# Nanobody designs against a Streptomyces DinB family protein

The target was a DinB family protein from Streptomyces, or possibly one domain of it: MSPSLERPPFQADERTALLGWLDLQRQILRWKCEGLSEADAHRSVIPTSPAMTMAGLISHMRWVEHTWLEVLFLGGDKTQNPSLVEMGADADWRTDGSSLRQLLAEYEAQCVRSNEIVAGASLDDVGRHPDFRSSSANLRWMLIHLVEETGRHAGHADIVRELLDGGKGYY

The starting nanobody, numbered sequentially along its chain, was: QVQLQESGGGLVEAGGSLRLSCLGSGLTDSDLQMGWFRQAPGKEREFVASIWWKSGSTNYADSVKGRFTISRDNAKNTVYLQMSSLKPEDTAVYYCAGRSLGSPPVWGQGTQVTVSS

A model of the two together, with the target as the first chain:
């Protein structure tokens, strides 16, 4: 996974474009965490969404990728994923005392596993989890959704970071 | 769109049993999770049990494992909570909830369960 914040090539095949855009959103999200203290990473600064901390965003995105690729696409075990076993609000936003460093390491490990899953499959392959209607989506659909959601939460991270210490931009 | 109505609450002696029902409408999403929460006075709402609508997979809070059973009847759009071996600490307002994957829960209005010692 490249540390670069570069857009994918303007003339890329579909797989390269989808993976490149997803990786860019992942790297922006990680970049928004750079230089942030552990205390600030857990600080709630949006009164109407108190779980939306920087650490919470990283936790949430790890579990979103796990949901779509490990569980819905591969048909894997849903019982390890708090968003799929707990019905309470914010289960996958909960950090349980984990440091931002640990949460980033877990997110990065999930991104590696996500890439391995994608590399082993066709974009036309459909998910295989018997319990979920959303598993009927193909991998192409799931990747587009991951780009959309990671980008949306990168925008939330922009606002959270700016409120914490005035940090701006990915560009 | 999802609307939920609980029933079956009441007063019961410790050690007794009670069955709660939750009638739903708008239950068209196959990635729907249904469940029960409870809230005692002055406390936060806490998870009790959940069931995935399509698969029937369940999960339980540790405090109720072995005593409570969640089930559903897809044809009747109804989720049940069978409570047995009730204790005074089970006294609470019980809420039915429904959640589509990726969305916050929708709540019913609640039904009171009171367990006397």
């Amino acid at each position: 996974m490249s540390p670069s914040l570069e857009r994918p090539p303007f003339q890329a095949d579909e797989r390269t474009a989808l993976l490149g855009w997803l990786d860019l959103q992942r790297q922006i999200l990680r970049w928004k965490c750079e230089g942030l203290s552990e205390a600030d990473a857990h600080r709630s600064v949006i009164p109407t969404s108190p779980a939306m901390t920087m650490a919470g965003l990283i936790s949430h995105m790890r579990w979103v990728e796990h949901t779509w690729l490990e569980v819905l696409f591969l048909g894997g075990d849903k019982t390890q994923n708090p968003s799929l076993v707990e019905m309470g609000a914010d289960a996958d936003w909960r950090t349980d005392g984990s440091s931002l460093r640990q949460l980033l390491a877990e997110y990065e490990a999930q991104c590696v596993r996500s890439n391995e899953i994608v590399a082993g499959a066709s974009l036309d392959d459909v998910g295989r989890h018997p319990d979920f209607r959303s598993s009927s989506a193909n991998l192409r659909w799931m990747l587009i959704h991951l780009v959309e959601e990671t980008g949306r939460h990168a925008g939330h991270a922009d606002i959270v970071r700016e409120l914490l210490d005035g940090g701006k931009g990915y560009y | 769109q999802v609307q939920l109505q609980e029933s079956g609450g009441g007063l019961v002696e410790a050690g007794g049993s009670l069955r709660l029902s939750c009638l739903g409408s708008g239950l068209t999403d196959s990635d729907l999770q249904m469940g029960w929460f409870r809230q005692a006075p002055g406390k936060e709402r806490e998870f009790v049990a959940s069931i995935w609508w399509k698969s029937g997979s369940t999960n339980y809070a540790d405090s109720v494992k072995g005593r409570f059973t969640i089930s559903r009847d897809n044809a009747k759009n109804t989720v049940y909570l069978q409570m047995s071996s009730l204790k005074p600490e089970d006294t609470a307002v019980y809420y039915c909830a429904g959640r589509s994957l990726g969305s916050p829960p929708v709540w019913g209005q609640g039904t009171q369960v009171t367990v006397s010692s």

Nothing was measured in a lab, and every structure and outcome below is a computed prediction.

## The contacts at target S134 and K78

D31L versus the starting design: a large predicted advantage to the start, which served as the first template. In the binder's CDR1, D31 lay against target F132, R133 and S134, hydrogen bonding to the backbone of the last two and to the S134 side chain. With leucine, the binder could not be placed reliably. Leucine is similar in size but its side chain cannot accept hydrogen bonds, so the loss of that polar network was the likely cause.

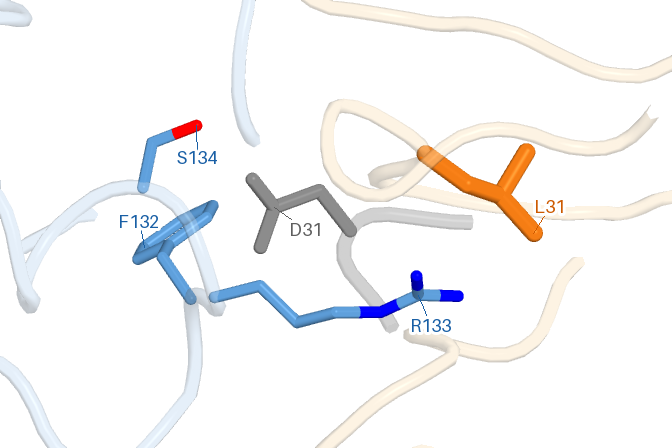
D31L beside target F132, R133 and S134, with the old side chain in gray, the new one in orange and target residues in blue. These views use one predicted model apiece and draw its polar contacts as dashes; the text counts only contacts that most of the models share.

My read on the predicted effect of S57G: probably a loss in affinity. Binder S57, in CDR2, had hydrogen bonded to target K78, and the glycine variant had no convincing pose. Glycine removes the hydroxyl and loosens the backbone, and either could have mattered.

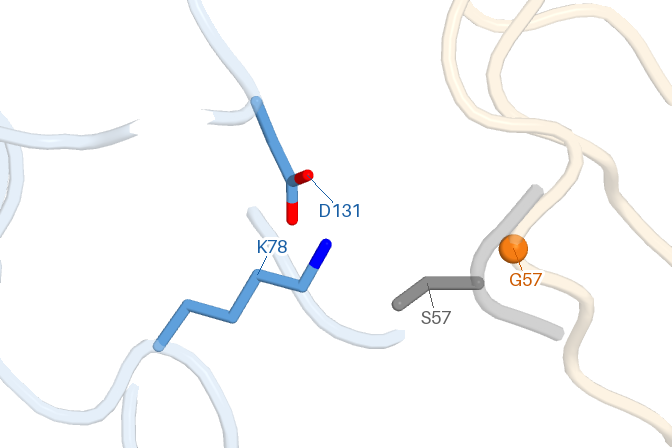
S57G with target K78 and D131.

## Around target M87

Following G35Y, predicted affinity for the target increased relative to the template. At the end of the binder's CDR1, G35 had only grazed target M87, whereas tyrosine packed against it. An aromatic ring suits methionine's flexible, polarizable side chain, and it probably filled space that glycine had left empty.

The rest of the interface shifted too. Binder Q33 and S50 lost their contacts with M87, and W52 lost its hydrogen bond to the backbone of target L84. In exchange, W52 packed against target D131, S57 hydrogen bonded to D131, and R99 in CDR3 met L84. The gain may have owed something to this rearrangement, and the G35Y design became the template.

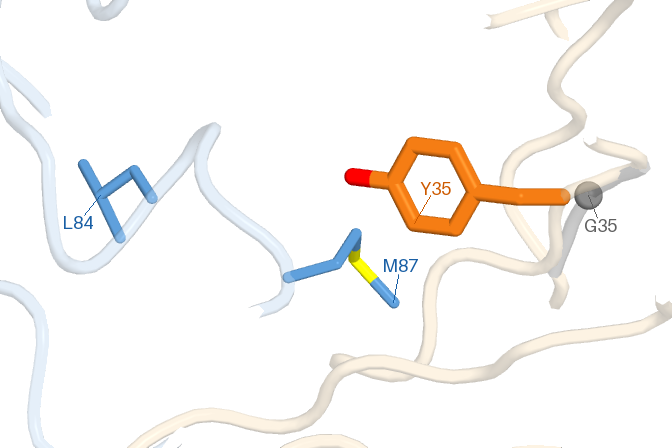
G35Y with target L84 and M87, the old binder laid onto the new pose.

The P105S variant, set against this template, was predicted to be a weaker binder. In the binder's CDR3, P105 rested on target M87 and G88. Serine still touched M87 and added a hydrogen bond to its backbone, but lost G88. Proline's nonpolar ring and its restraint on the loop were apparently worth more than the new bond.

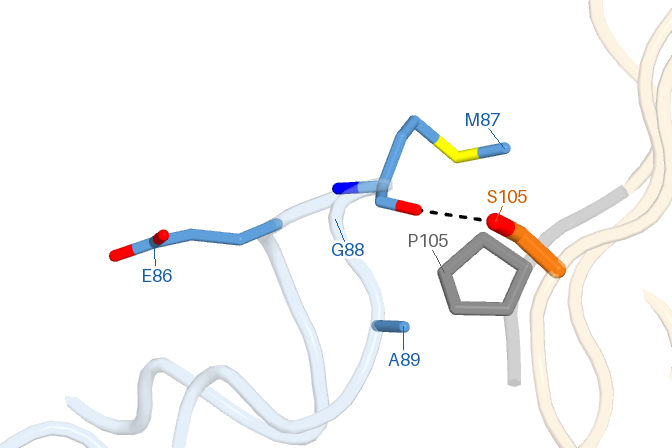
P105S with target E86, M87, G88 and A89.

G98D versus the template: a large predicted advantage to the template. Binder G98, at the base of CDR3, only brushed target M87, and with aspartate no dependable pose emerged. Like position 35, this was a glycine near the methionine, but the new side chain was charged and may have been buried without a partner or simply lacked room.

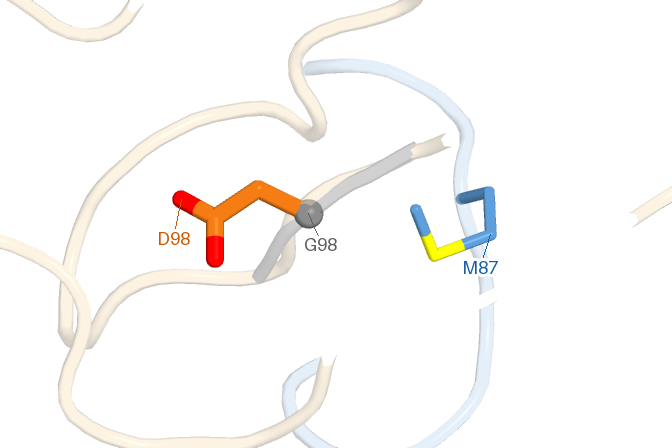
G98D near target M87, the variant laid onto the earlier design's pose.

## The target's D131 to S134 stretch and the neighbouring M87 patch

My read on the prediction for W52K with P105M: probably a large loss in affinity. Binder W52, in CDR2, had packed against target K78, D131 and F132 and hydrogen bonded to D131, while P105 covered M87 and G88. The variant's placement was uncertain. Lysine could in principle pair with D131, but it lacks the broad face of an indole, and methionine gives up proline's rigidity. Either edit could have been responsible.

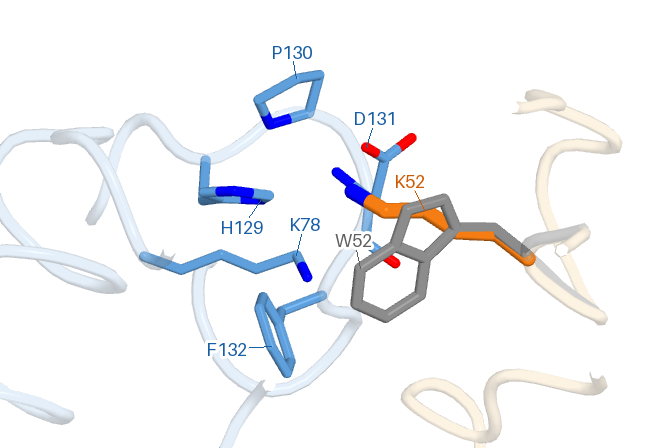
W52K with target K78, D131 and F132, the variant laid onto the earlier design's pose.

After S55R, modelled affinity fell far below the template's. Binder S55, also in CDR2, sat against target D131 and hydrogen bonded to it. Arginine might seem a natural partner for an aspartate, yet the variant found no reliable pose. I suspect that a contact made at serine's short reach left no room for such a long side chain.

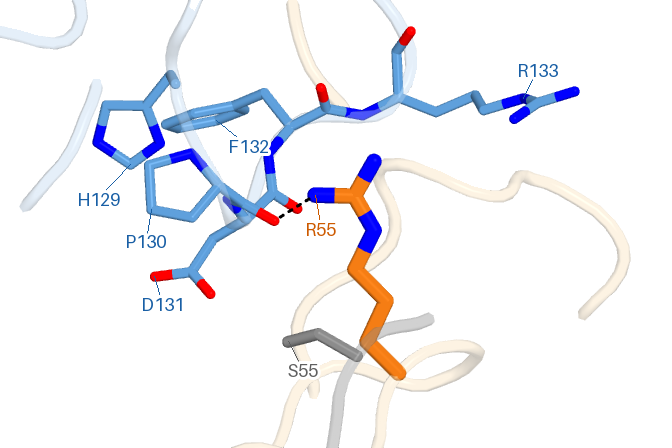
S55R with target P130, D131, F132 and R133.

The design combining D31S and Y35W was predicted to be a much weaker binder than the template, and its pose was unresolved. At binder position 31, serine is shorter and lacks the carboxylate that probably held target R133 and S134. At position 35, tryptophan stays aromatic but needs more space beside target M87. Their effects could not be separated.

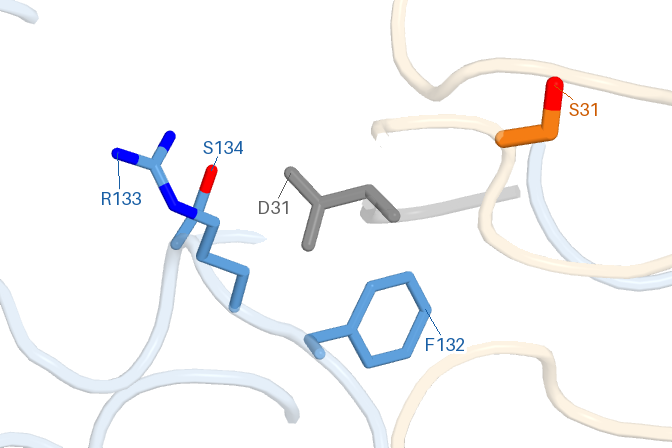
D31S with target F132, R133 and S134, the variant laid onto the earlier design's pose.

S55T plus A97D versus the template: the prediction strongly favored the template. The variant could not be docked with any certainty. Threonine kept a hydroxyl like the one binder S55 offered target D131, but added a methyl branch. Binder A97, at the start of CDR3, had scarcely reached target M87, and a charge there may have disturbed the nanobody's own packing. This pair did not show whether threonine alone would be tolerated.

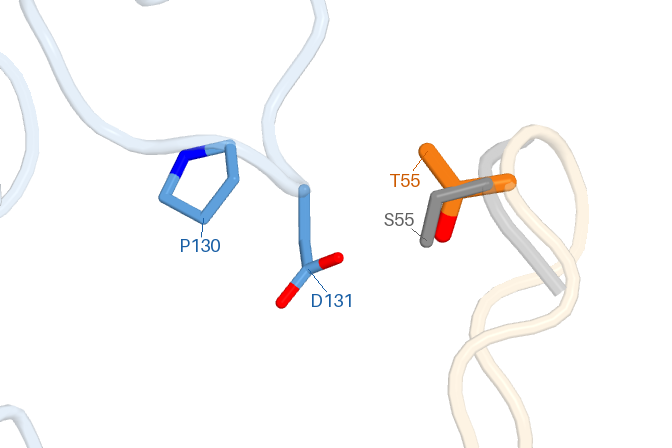
S55T with target P130 and D131, the variant laid onto the earlier design's pose.

For D31Q, my read of the prediction was a probable large loss in affinity. No trustworthy pose replaced the one in which binder D31 bonded to target R133 and S134. Glutamine can form hydrogen bonds, but it is longer and neutral. Together with the leucine result, this suggested that the site needed aspartate's particular reach and charge, since polarity alone was not enough.

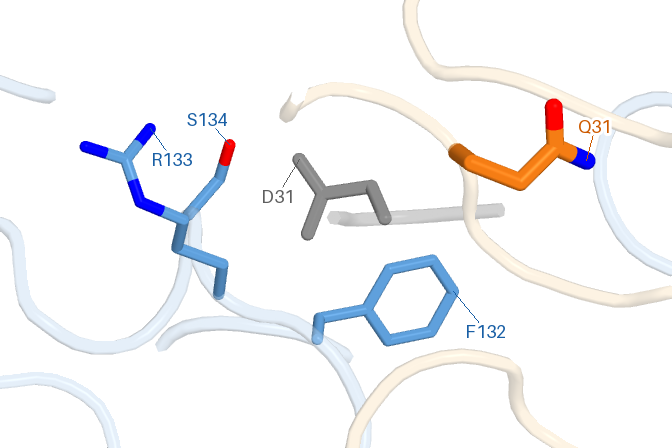
D31Q with target F132, R133 and S134, the variant laid onto the earlier design's pose.

Following L101I and P105I, computed affinity dropped sharply from the template's, and the binding mode became uncertain. In the binder's CDR3, L101 had leaned on target F132, and P105 on M87 and G88. Both replacements were hydrophobic, but isoleucine branches close to the backbone and could have reshaped the loop from either position.

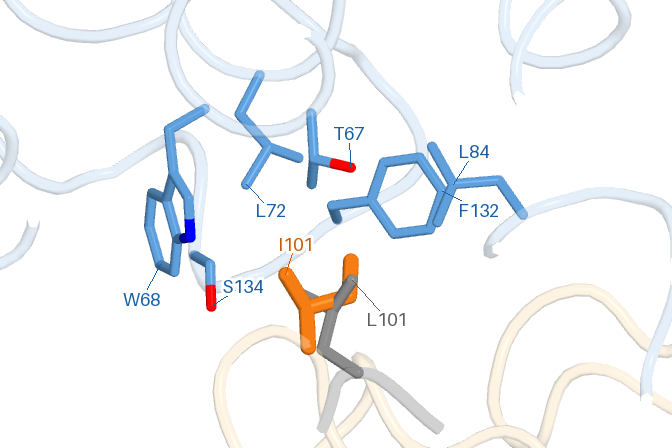
L101I with target W68, L72, L84 and F132.

The S57E variant was expected to bind much more weakly than the template and had no settled pose. Since G35Y, binder S57 had been hydrogen bonding to target D131. Glutamate would bring a negative charge toward that aspartate and take away the hydrogen bond donor. Neither it nor glycine could supply serine's small hydroxyl, which may explain both results.

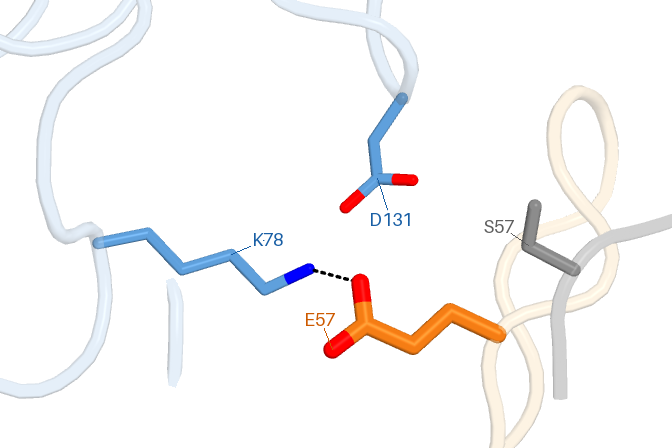
S57E with target K78 and D131.

K54M with P105Q versus the template: a wide predicted margin for the template. Binder K54, in CDR2, had lain along target R133, and P105 against M87 and G88, but the variant gave no contacts I could trust. Methionine removed a positive charge near an arginine, which seemed harmless in principle. Given the earlier serine result, I would suspect the lost proline, although this design did not isolate it.

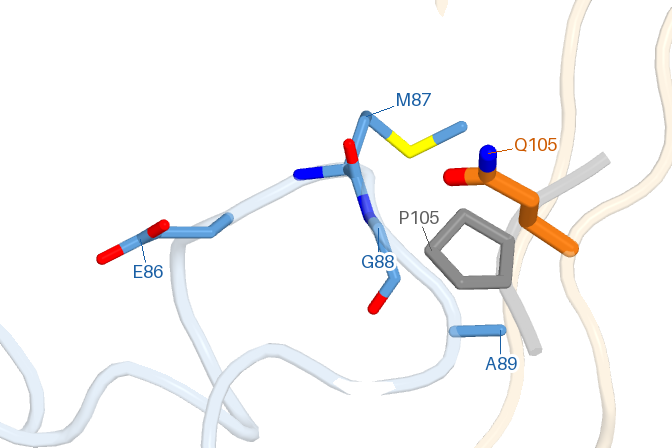
P105Q with target E86, M87, G88 and A89.

My read on the modelled effect of S57E with A97L: probably a large loss in affinity, again without a reliable pose. Glutamate once more replaced the binder hydroxyl that bonded to target D131, while leucine enlarged a binder residue at the fringe of target M87. S57E had already been very costly alone, so all I could say of A97L was that it did not rescue it.

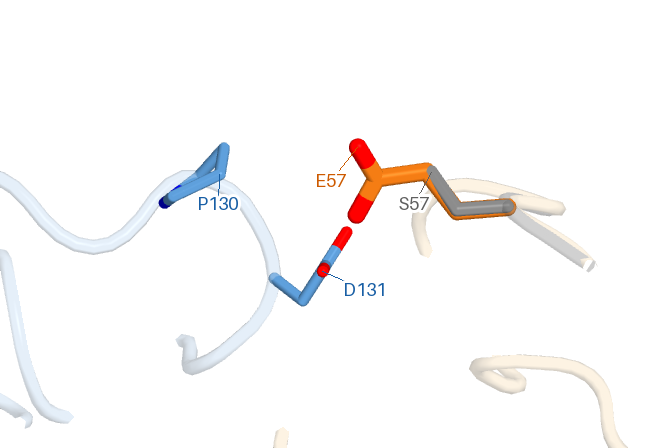
S57E with target P130 and D131, the variant laid onto the earlier design's pose.

## The binder's loops near target R133, W68 and D131

With T28V and K54R, predicted affinity rose above the template's. Binder position 28, in CDR1, made no consistent target contact as either threonine or valine. Where binder K54 had packed against target R133, R54 now put its positive charge close to that arginine, and binder W52 lost its contact with target K78. These contacts did not explain the gain, and neither edit could be credited alone. Both were carried into the new template.

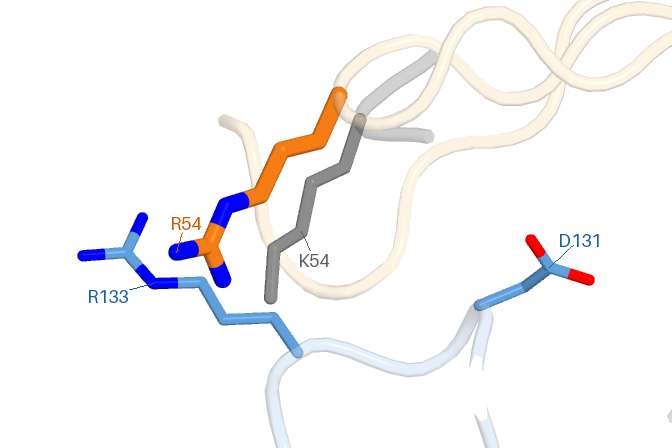
K54R with target D131 and R133.

The variant carrying G98R and L101G was predicted to be a far weaker binder than that template, with no clear placement on the target. Binder G98 had been only just in reach of target M87, and L101 in this template packed against target W68. Arginine, like aspartate before it, put bulk and charge at position 98, while glycine stripped the hydrophobic side chain from 101. Either might have been enough.

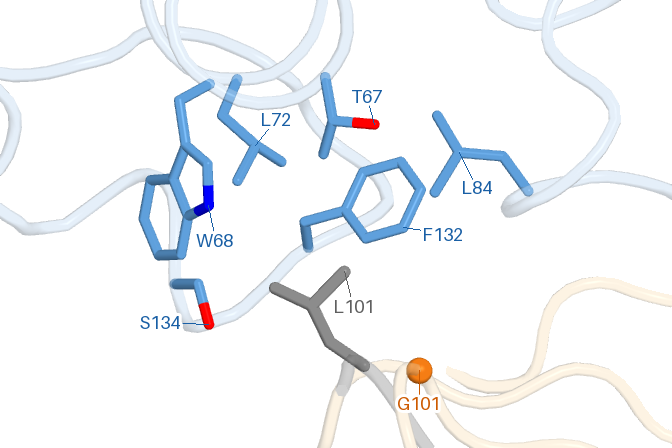
L101G with target W68, L72, L84 and F132.

R54Y versus the template: the predicted advantage went to the variant. In place of an arginine facing target R133 with like charge, binder Y54 packed against both F132 and R133. A tyrosine ring can lie against a phenyl ring or a guanidinium group, so it probably relieved repulsion while adding contact surface. Binder S55 gained packing against target D131 and L101 against F132, while D31 stopped packing against R133. This design became the template.

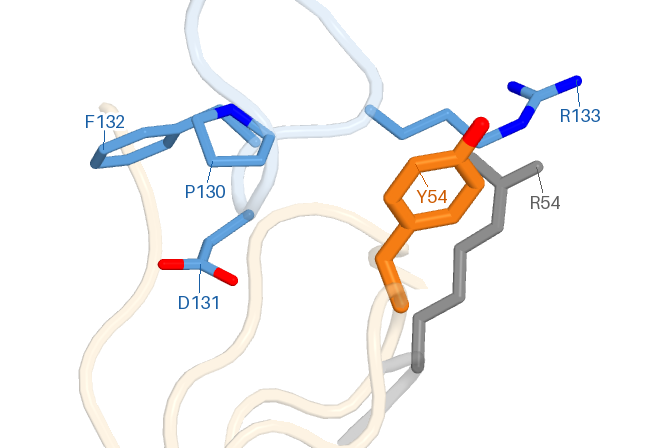
R54Y with target D131, F132 and R133.

My read on the prediction for S55D: probably a large loss in affinity. Binder S55 had packed against target D131 and hydrogen bonded to it, and with aspartate the pose was no longer credible. Two neighbouring carboxylates would be expected to repel. Since arginine had also fared badly, the position seemed to need a small, neutral hydrogen bond donor more than a charge of either sign.

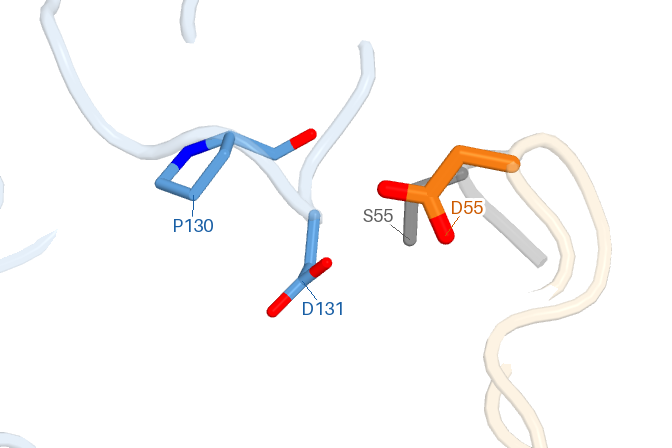
S55D with target P130 and D131, the variant laid onto the earlier design's pose.

## The complex as a whole

The best design carried T28V, G35Y and Y54, the last reached from lysine by way of arginine. It was predicted to bind far better than the start, with a confidently modelled interface.

Its sequence was: QVQLQESGGGLVEAGGSLRLSCLGSGLVDSDLQMYWFRQAPGKEREFVASIWWYSGSTNYADSVKGRFTISRDNAKNTVYLQMSSLKPEDTAVYYCAGRSLGSPPVWGQGTQVTVSS

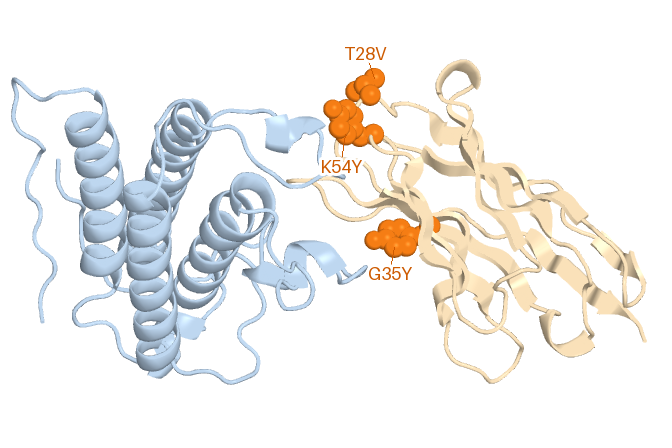
The whole final complex, with the target in pale blue, the binder in pale orange and the side chains that differ from the start as orange spheres.

## What this target wants

The predictions favored a binder that held two patches. Target M87 was surrounded by binder Y35, P105 and the framework residues F37 and W107, with P105 also covering G88. This patch favored aromatic and nonpolar surfaces, and tyrosine at 35 was a gain over glycine. Beside it, binder R99 hydrogen bonded to the backbone of target L84, V85 and E86, despite lying near the like charge of K78. It was never edited, so its importance was inferred from contacts alone.

Along target D131 to S134, the predictions favored aspartate at binder position 31, bonding to S134 and the R133 backbone, and serines at 55 and 57, bonding to D131. Binder W52 also bonded to D131 and joined Y54 and L101 against F132. At 54, next to target R133, tyrosine was preferred to arginine.

The predictions argued against replacing binder D31 or P105, putting acids at 55 or 57 opposite target D131, putting arginine at 55, or introducing charge at 98. Edits to binder W52, A97 and L101 appeared only in pairs, so the case for keeping those residues was less certain.